Mutating a minibinder against an Ezakiella NUDIX hydrolase

The target is a NUDIX hydrolase from Ezakiella.

Target sequence: MVISCGGVVINKNNELLVLQKKNGYYCLPKGRVEEGENWETTALREVKEETNIDARIIQYIDTVYYKMNVGKGKSYPKKVKWFLMEATSFDTKPQRKEGFVYTNFISLEKAKKLLSYENERYIVRKAYKILEKNDQLYTDC

Starting binder sequence: QPESLEEEEERLEERYARFGIPFQIIRWIAVLRFEQQMRAAGQELTPATEEQAEAMALERLRRMAERLEARRRAQ

Computed backbone of the complex, before any changes:
Amino acid sequence: MVISCGGVVINKNNELLVLQKKNGYYCLPKGRVEEGENWETTALREVKEETNIDARIIQYIDTVYYKMNVGKGKSYPKKVKWFLMEATSFDTKPQRKEGFVYTNFISLEKAKKLLSYENERYIVRKAYKILEKNDQLYTDC
Amino acid sequence: QPESLEEEEERLEERYARFGIPFQIIRWIAVLRFEQQMRAAGQELTPATEEQAEAMALERLRRMAERLEARRRAQ
């Protein structure tokens, strides 16, 4: 079982941090847990390494499970633990040596269309629903 | 002795937990709302205005907790 952690990172303008791979696919920042790291530390580190963005953890969102194909008809189970985060810096820089060619904050509406992977679109929808529910609660009180 | 801000926040978080409300989310929303109001009023975003928005958010959340608790007592 491969365990990764990642972030749904939102800035003060309600824009979502995304990455683009060399193959043109848009994705969220995530990466493998390293020895001795807890999950929140992994998520924050990967966001910083892949996008240069500082962030803070707001809440755990969910864990998404899938299979990672490694060729020759073999696959391994993988899971990603996703955290909702607030961006605390704004200068993005893609980690080119890991295959990322672009990163930026984009509107949530654009992100829902651009993100290439269904499980990442799912996690963004869940994050947005959490924010919307609590925004309504705050308004009603 | 006056309670520290951190101690007050921990107690407030516990109060919201009793209602199943994620305190870090609701606090984040409150701060953003006050910051948006301050920017709309022409104030610059500085460390001082951020600190002010945080203080206003905590006061609002304190009053919200009281209202939630009052509603529960009335049931």

All structures and binding effects described here come from computer prediction, not from laboratory measurement.

What does I25V, in the binder's second helix, do to the starting design?

Prediction: The variant binds more tightly in the model. Ile25 lies against the target's Ile58, Gln59 and Asn134. Valine, one carbon smaller, keeps the last two and trades Ile58 for Ile130, so it may fit more easily between the target's strand and helix. The variant becomes the parent, the best design so far, on which further mutations are made.

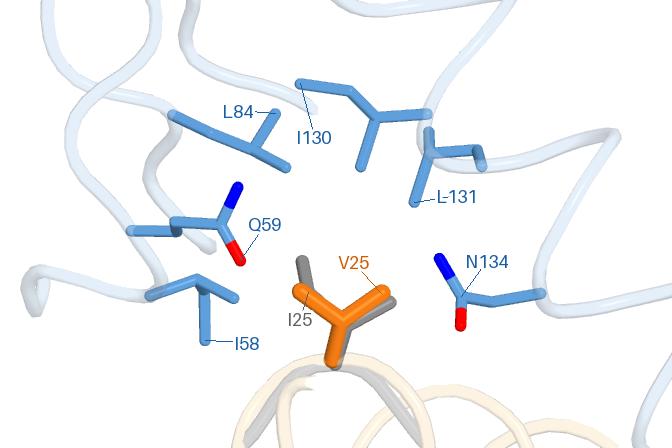
I25V near target Ile58, Gln59, Ile130 and Asn134, with the old side chain gray, the new one orange and target residues blue. These views use one predicted model apiece and draw its polar contacts as dashes; the discussion ignores those that don't recur across predictions.

What happens with I29N, one turn along the same helix?

Prediction: Binding is predicted to weaken greatly. Ile29 rests against the target's Asn134, Asp135 and Tyr138, whereas the asparagine variant cannot be placed reliably. The site probably needs the nonpolar bulk of isoleucine, and the parent keeps it.

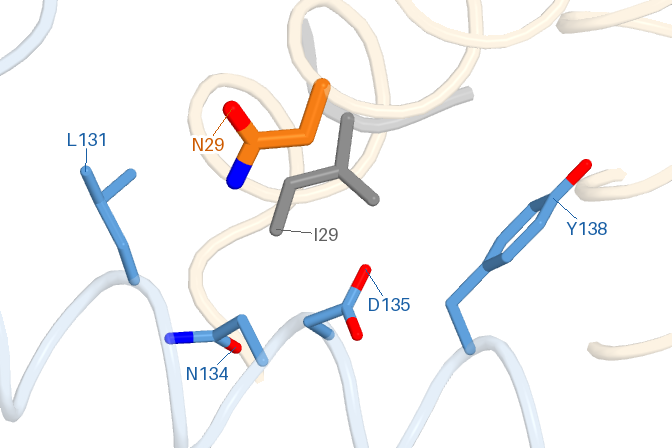
I29N laid onto the parent's pose, near target Leu131, Asn134, Asp135 and Tyr138.

How does R60Y, in the binder's third helix, fare?

Prediction: The modelled interface deteriorates sharply. Arg60 lies along the target's Tyr138 and hydrogen-bonds to it, including its backbone, and to the backbone of Cys141. Tyrosine yields no dependable pose, perhaps because a rigid ring cannot reproduce the reach and multiple hydrogen-bond donors of arginine. Arg60 stays.

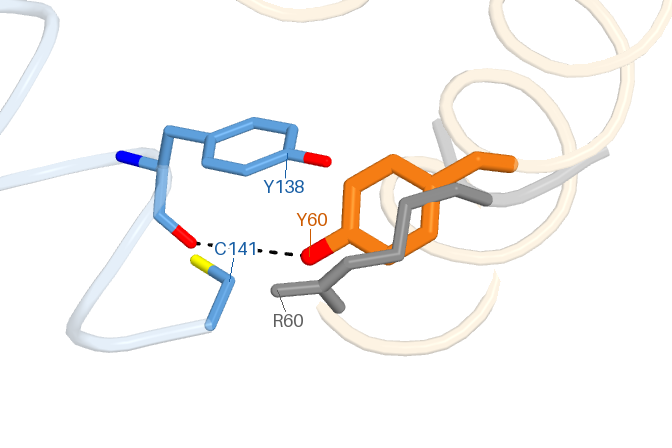
R60Y beside target Tyr138 and Cys141.

What about I29V?

Prediction: This variant is also predicted to bind far more weakly. The model cannot settle on a placement to replace the contacts of Ile29 with the target's Asn134, Asp135 and Tyr138. Valine is still nonpolar, which suggests that size and shape matter here as well. Ile29 remains.

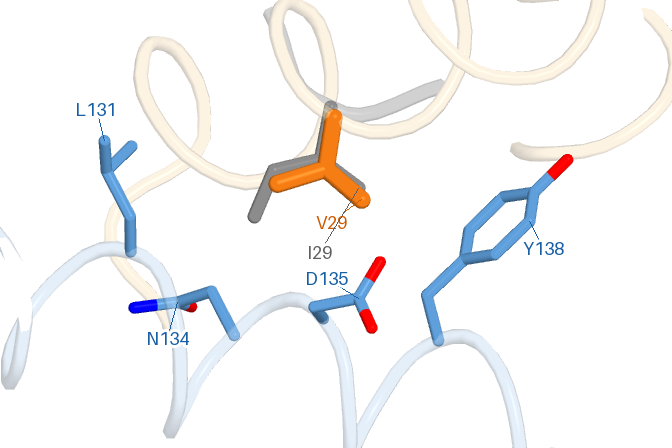
I29V near target Leu131, Asn134, Asp135 and Tyr138.

How does binding respond to W28F, in the second helix?

Prediction: The mutation is predicted to strengthen binding. Trp28 touches the target's Ile10, Ile58, Leu84, Glu86 and Leu131, and hydrogen-bonds to Glu86. Phenylalanine gives up that bond and the Leu84 contact but keeps the rest.

The smaller ring may let the helix settle better into this largely hydrophobic patch. Binder Val25 now reaches target Ile58, Ile29 reaches Leu131, and Arg27 forms a salt bridge with Glu86. Meanwhile, binder Glu35 loses its salt bridge to target Lys12, and Leu61 leaves Tyr138. W28F joins the parent.

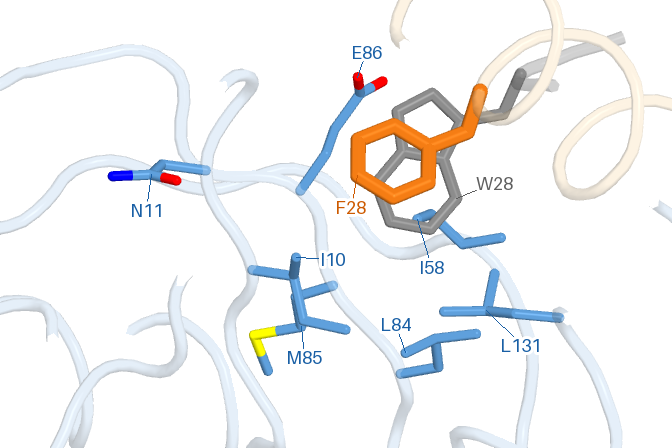
W28F among target Ile10, Ile58, Leu84, Glu86 and Leu131.

What is the effect of T46N, in the loop before the third helix?

Prediction: Modelled binding is essentially unchanged. Neither threonine nor asparagine makes lasting contact with the target, which probably explains the indifference. The parent is retained.

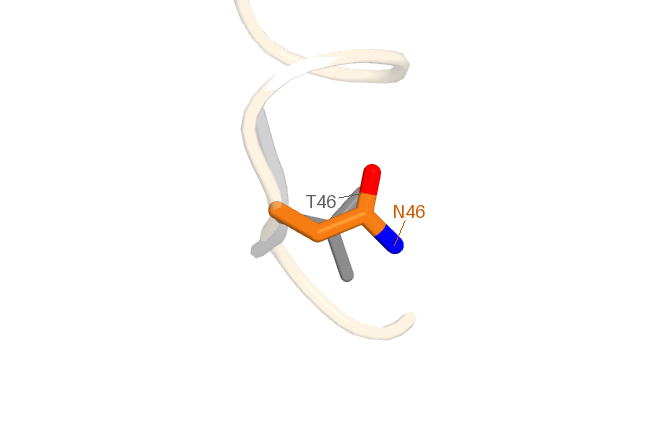
T46N, with no target residue close enough to be drawn.

What follows from R27Q, in the second helix?

Prediction: Predicted binding is greatly reduced. Arg27 forms a salt bridge with the target's Glu86, although it also sits near the positive Arg56. Neutral glutamine leaves the pose uncertain, suggesting that the attraction is worth more than the repulsion costs. Arg27 is kept.

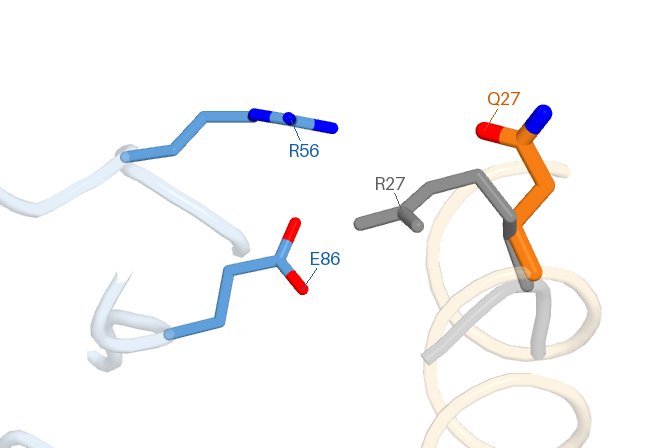
R27Q laid onto the parent's pose, beside target Arg56 and Glu86.

How does M64V, in the third helix, compare with the parent?

Prediction: It is expected to bind more weakly. Met64 spans the target's Tyr138 and Cys141, while the shorter valine reaches only Cys141. Binder Arg60 also loses its hydrogen bond to Tyr138. Binder Glu54 gains a salt bridge to target Lys12 but approaches the like-charged Glu86. The looser hold on Tyr138 is a plausible cause, and Met64 stays.

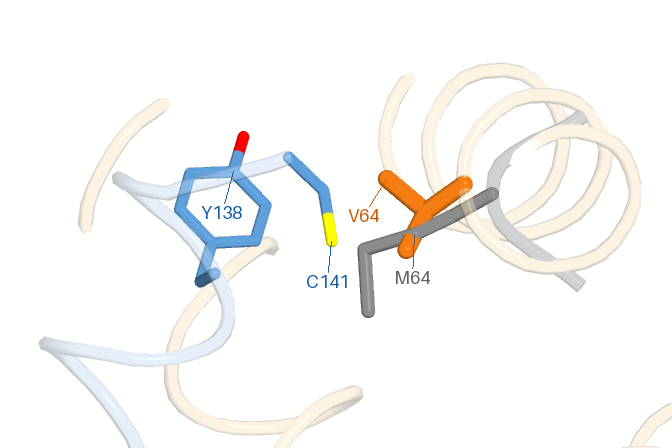
M64V beside target Tyr138 and Cys141.

What does E54D, also in the third helix, change?

Prediction: The modelled interface deteriorates greatly. Neither Glu54 nor Asp54 touches the target consistently, so direct contacts do not explain this. Elsewhere, binder Arg27 loses its salt bridge to target Glu86 and Val31 leaves Lys12, while Glu35 regains Lys12 and Leu61 regains Tyr138. Aspartate is less favorable in helices and may shift the binder's structure. The mutation is dropped.

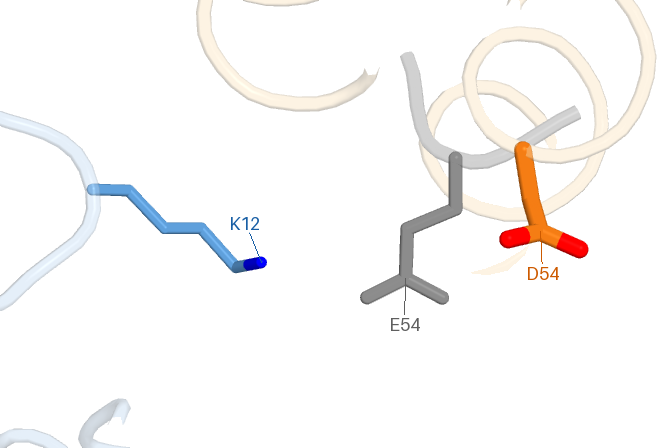
E54D with target Lys12.

What happens with R27Y?

Prediction: Binding is predicted to be much weaker. No trustworthy pose emerges without Arg27 and its salt bridge to the target's Glu86. Tyrosine and glutamine differ in shape but both lack a positive charge, pointing to charge as the likely requirement. The parent stands.

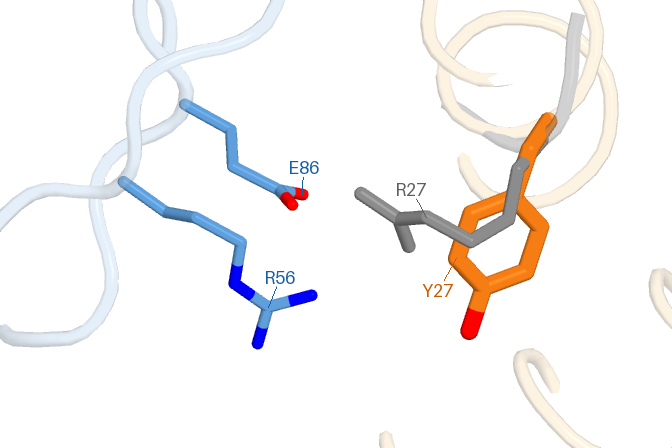
R27Y laid onto the parent's pose, near target Arg56 and Glu86.

How does L32Y+R60K, spanning the second and third helices, perform?

Prediction: Predicted binding is reduced. Like Leu32, Tyr32 touches the target's Lys12 and Asn14. Like Arg60, Lys60 lies against target Tyr138 and hydrogen-bonds to it.

The contacts change elsewhere. Binder Arg27, Ile29 and Val31 lose target Glu86, Leu131 and Lys12, respectively, while Glu35 pairs with Lys12 and Leu61 meets Tyr138. The second helix may sit less well, but neither mutation can be blamed alone. Neither is carried forward.

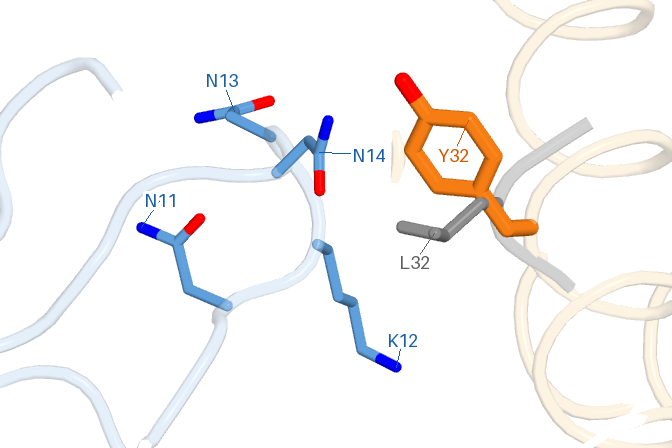
L32Y near target Asn11, Lys12, Asn13 and Asn14.

What comes of E35Q+E50S, in the second and third helices?

Prediction: The pair is predicted to bind much more tightly. Gln35 touches the target's Lys12, as Glu35 does. Glu50 lies against target Lys12 and Phe90, whereas Ser50 leaves Phe90 and adds a hydrogen bond to Lys12. Binder Ile26 also gains contact with target Asn134, Leu45 with Asn13, and Glu54 with Lys12.

Removing two acids beside a lysine might seem costly, but neither forms a salt bridge with it in the parent. Neutral polar groups may fit this loop better, although the two contributions cannot be separated. This variant is the new parent.

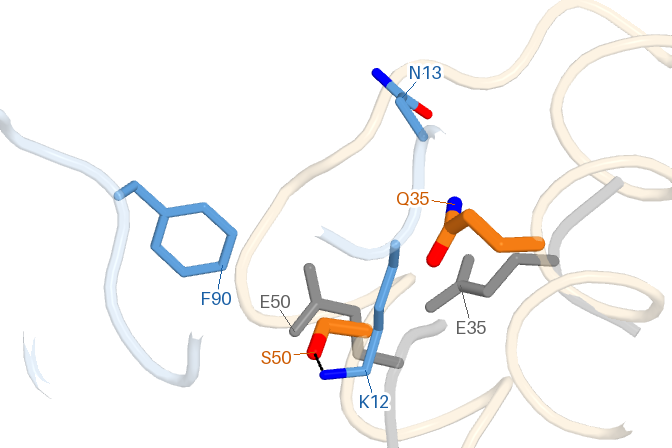
E35Q+E50S around target Lys12, Asn13 and Phe90.

What is the effect of Q24E+L45I, in the second helix and the following loop?

Prediction: The pair is predicted to weaken binding substantially. Residue 24 touches the target's Ile58 either way, but now carries a charge beside that nonpolar side chain. Leu45 contacts target Lys12, Asn13 and Phe90, and isoleucine loses Lys12. Binder Ser50 also loses its hydrogen bond to Lys12, though Arg39 gains one to that residue's backbone. Either the new charge or the altered loop fit could be responsible. Both mutations are discarded.

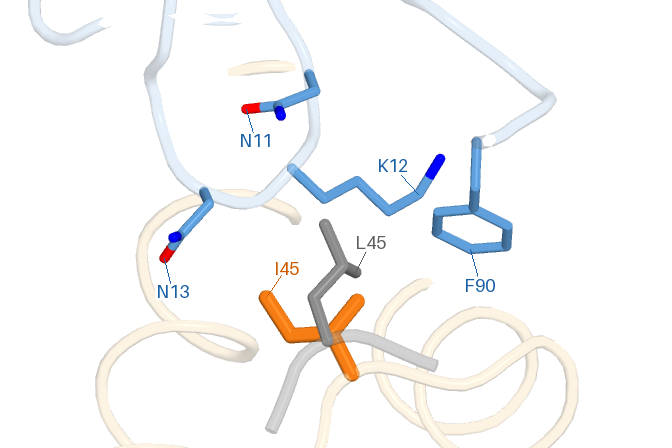
L45I near target Lys12, Asn13 and Phe90.

How does R39N+L68M, in the second and third helices, turn out?

Prediction: Computed binding stays about level. Asn39 keeps the hydrogen bond that Arg39 makes to the target's Asn13, with less contact otherwise. Met68 only grazes target Cys141, which Leu68 rests against. These contacts appear to contribute little, and the parent is unchanged.

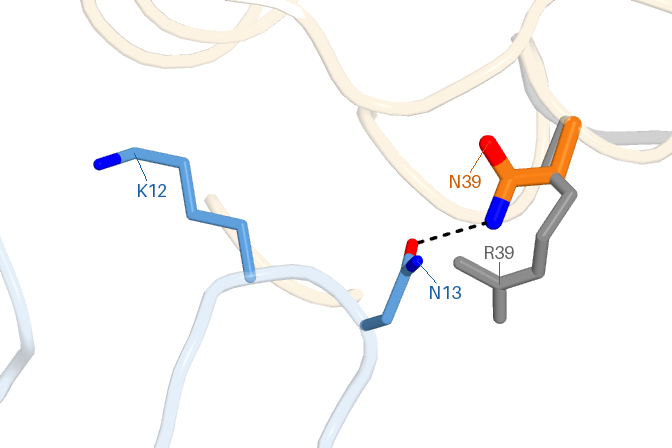
R39N beside target Lys12 and Asn13.

What does R33H, in the second helix, do?

Prediction: The modelled interface is about as good as before. Arg33 forms a salt bridge with the target's Asp135, touches Tyr138 and hydrogen-bonds to Thr139. Histidine loses Thr139 but keeps Tyr138 and hydrogen-bonds to Asp135, which may be enough. With no gain, Arg33 stays.

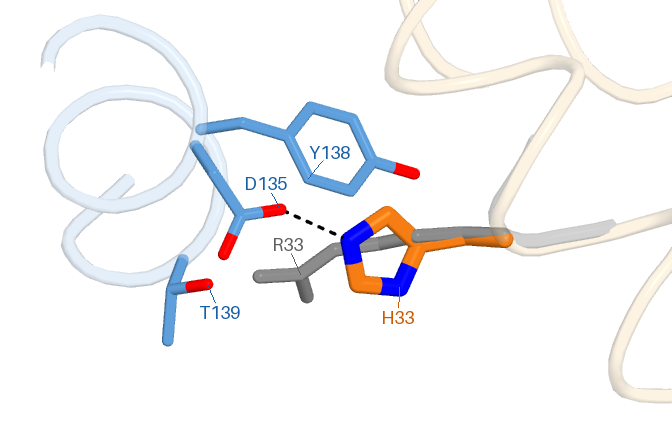
R33H beside target Asp135, Tyr138 and Thr139.

How does R39K affect binding?

Prediction: Predicted binding holds roughly steady. Lysine loses the hydrogen bond from Arg39 to the target's Asn13 and merely brushes that residue, suggesting that the bond is dispensable. The parent keeps Arg39.

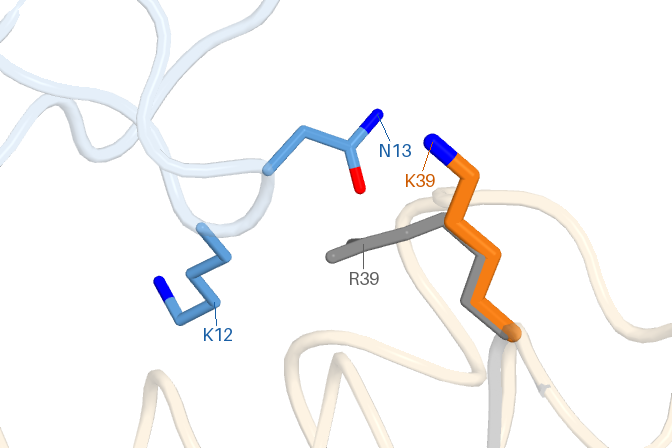
R39K near target Lys12 and Asn13.

The best design overall carries I25V+W28F+E35Q+E50S. Its interface is modelled with confidence, and it is predicted to bind much more tightly than the starting design.

Final binder sequence: QPESLEEEEERLEERYARFGIPFQVIRFIAVLRFQQQMRAAGQELTPATSEQAEAMALERLRRMAERLEARRRAQ

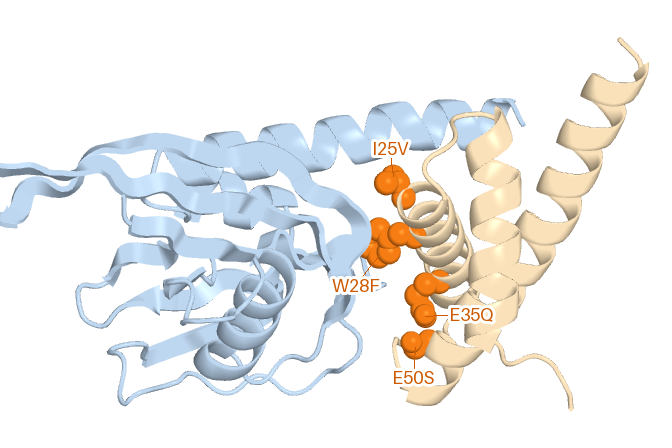
The final complex, with the target pale blue, the binder pale orange and side chains that differ from the start shown as orange spheres.

Against this target, the predictions favor a closely fitted nonpolar face on the binder's second helix. That means Val25 near target Ile58 and Ile130, Phe28 against Ile10, Ile58 and Leu131, and the full bulk of Ile29 against the helix bearing Asn134 and Tyr138. They also favor positive Arg27 opposite target Glu86, and the long side chains of Arg60 and Met64 along Tyr138. Around target Lys12, they prefer neutral, polar Gln35 and Ser50 as a pair, with Leu45 and Glu54 retained. Binder positions 33, 39, 46 and 68 tolerate the substitutions tried.

The predictions argue against shrinking Ile29 or Met64, removing the charge at 27, placing tyrosine at 60 or shortening Glu54, and against the combinations L32Y+R60K and Q24E+L45I.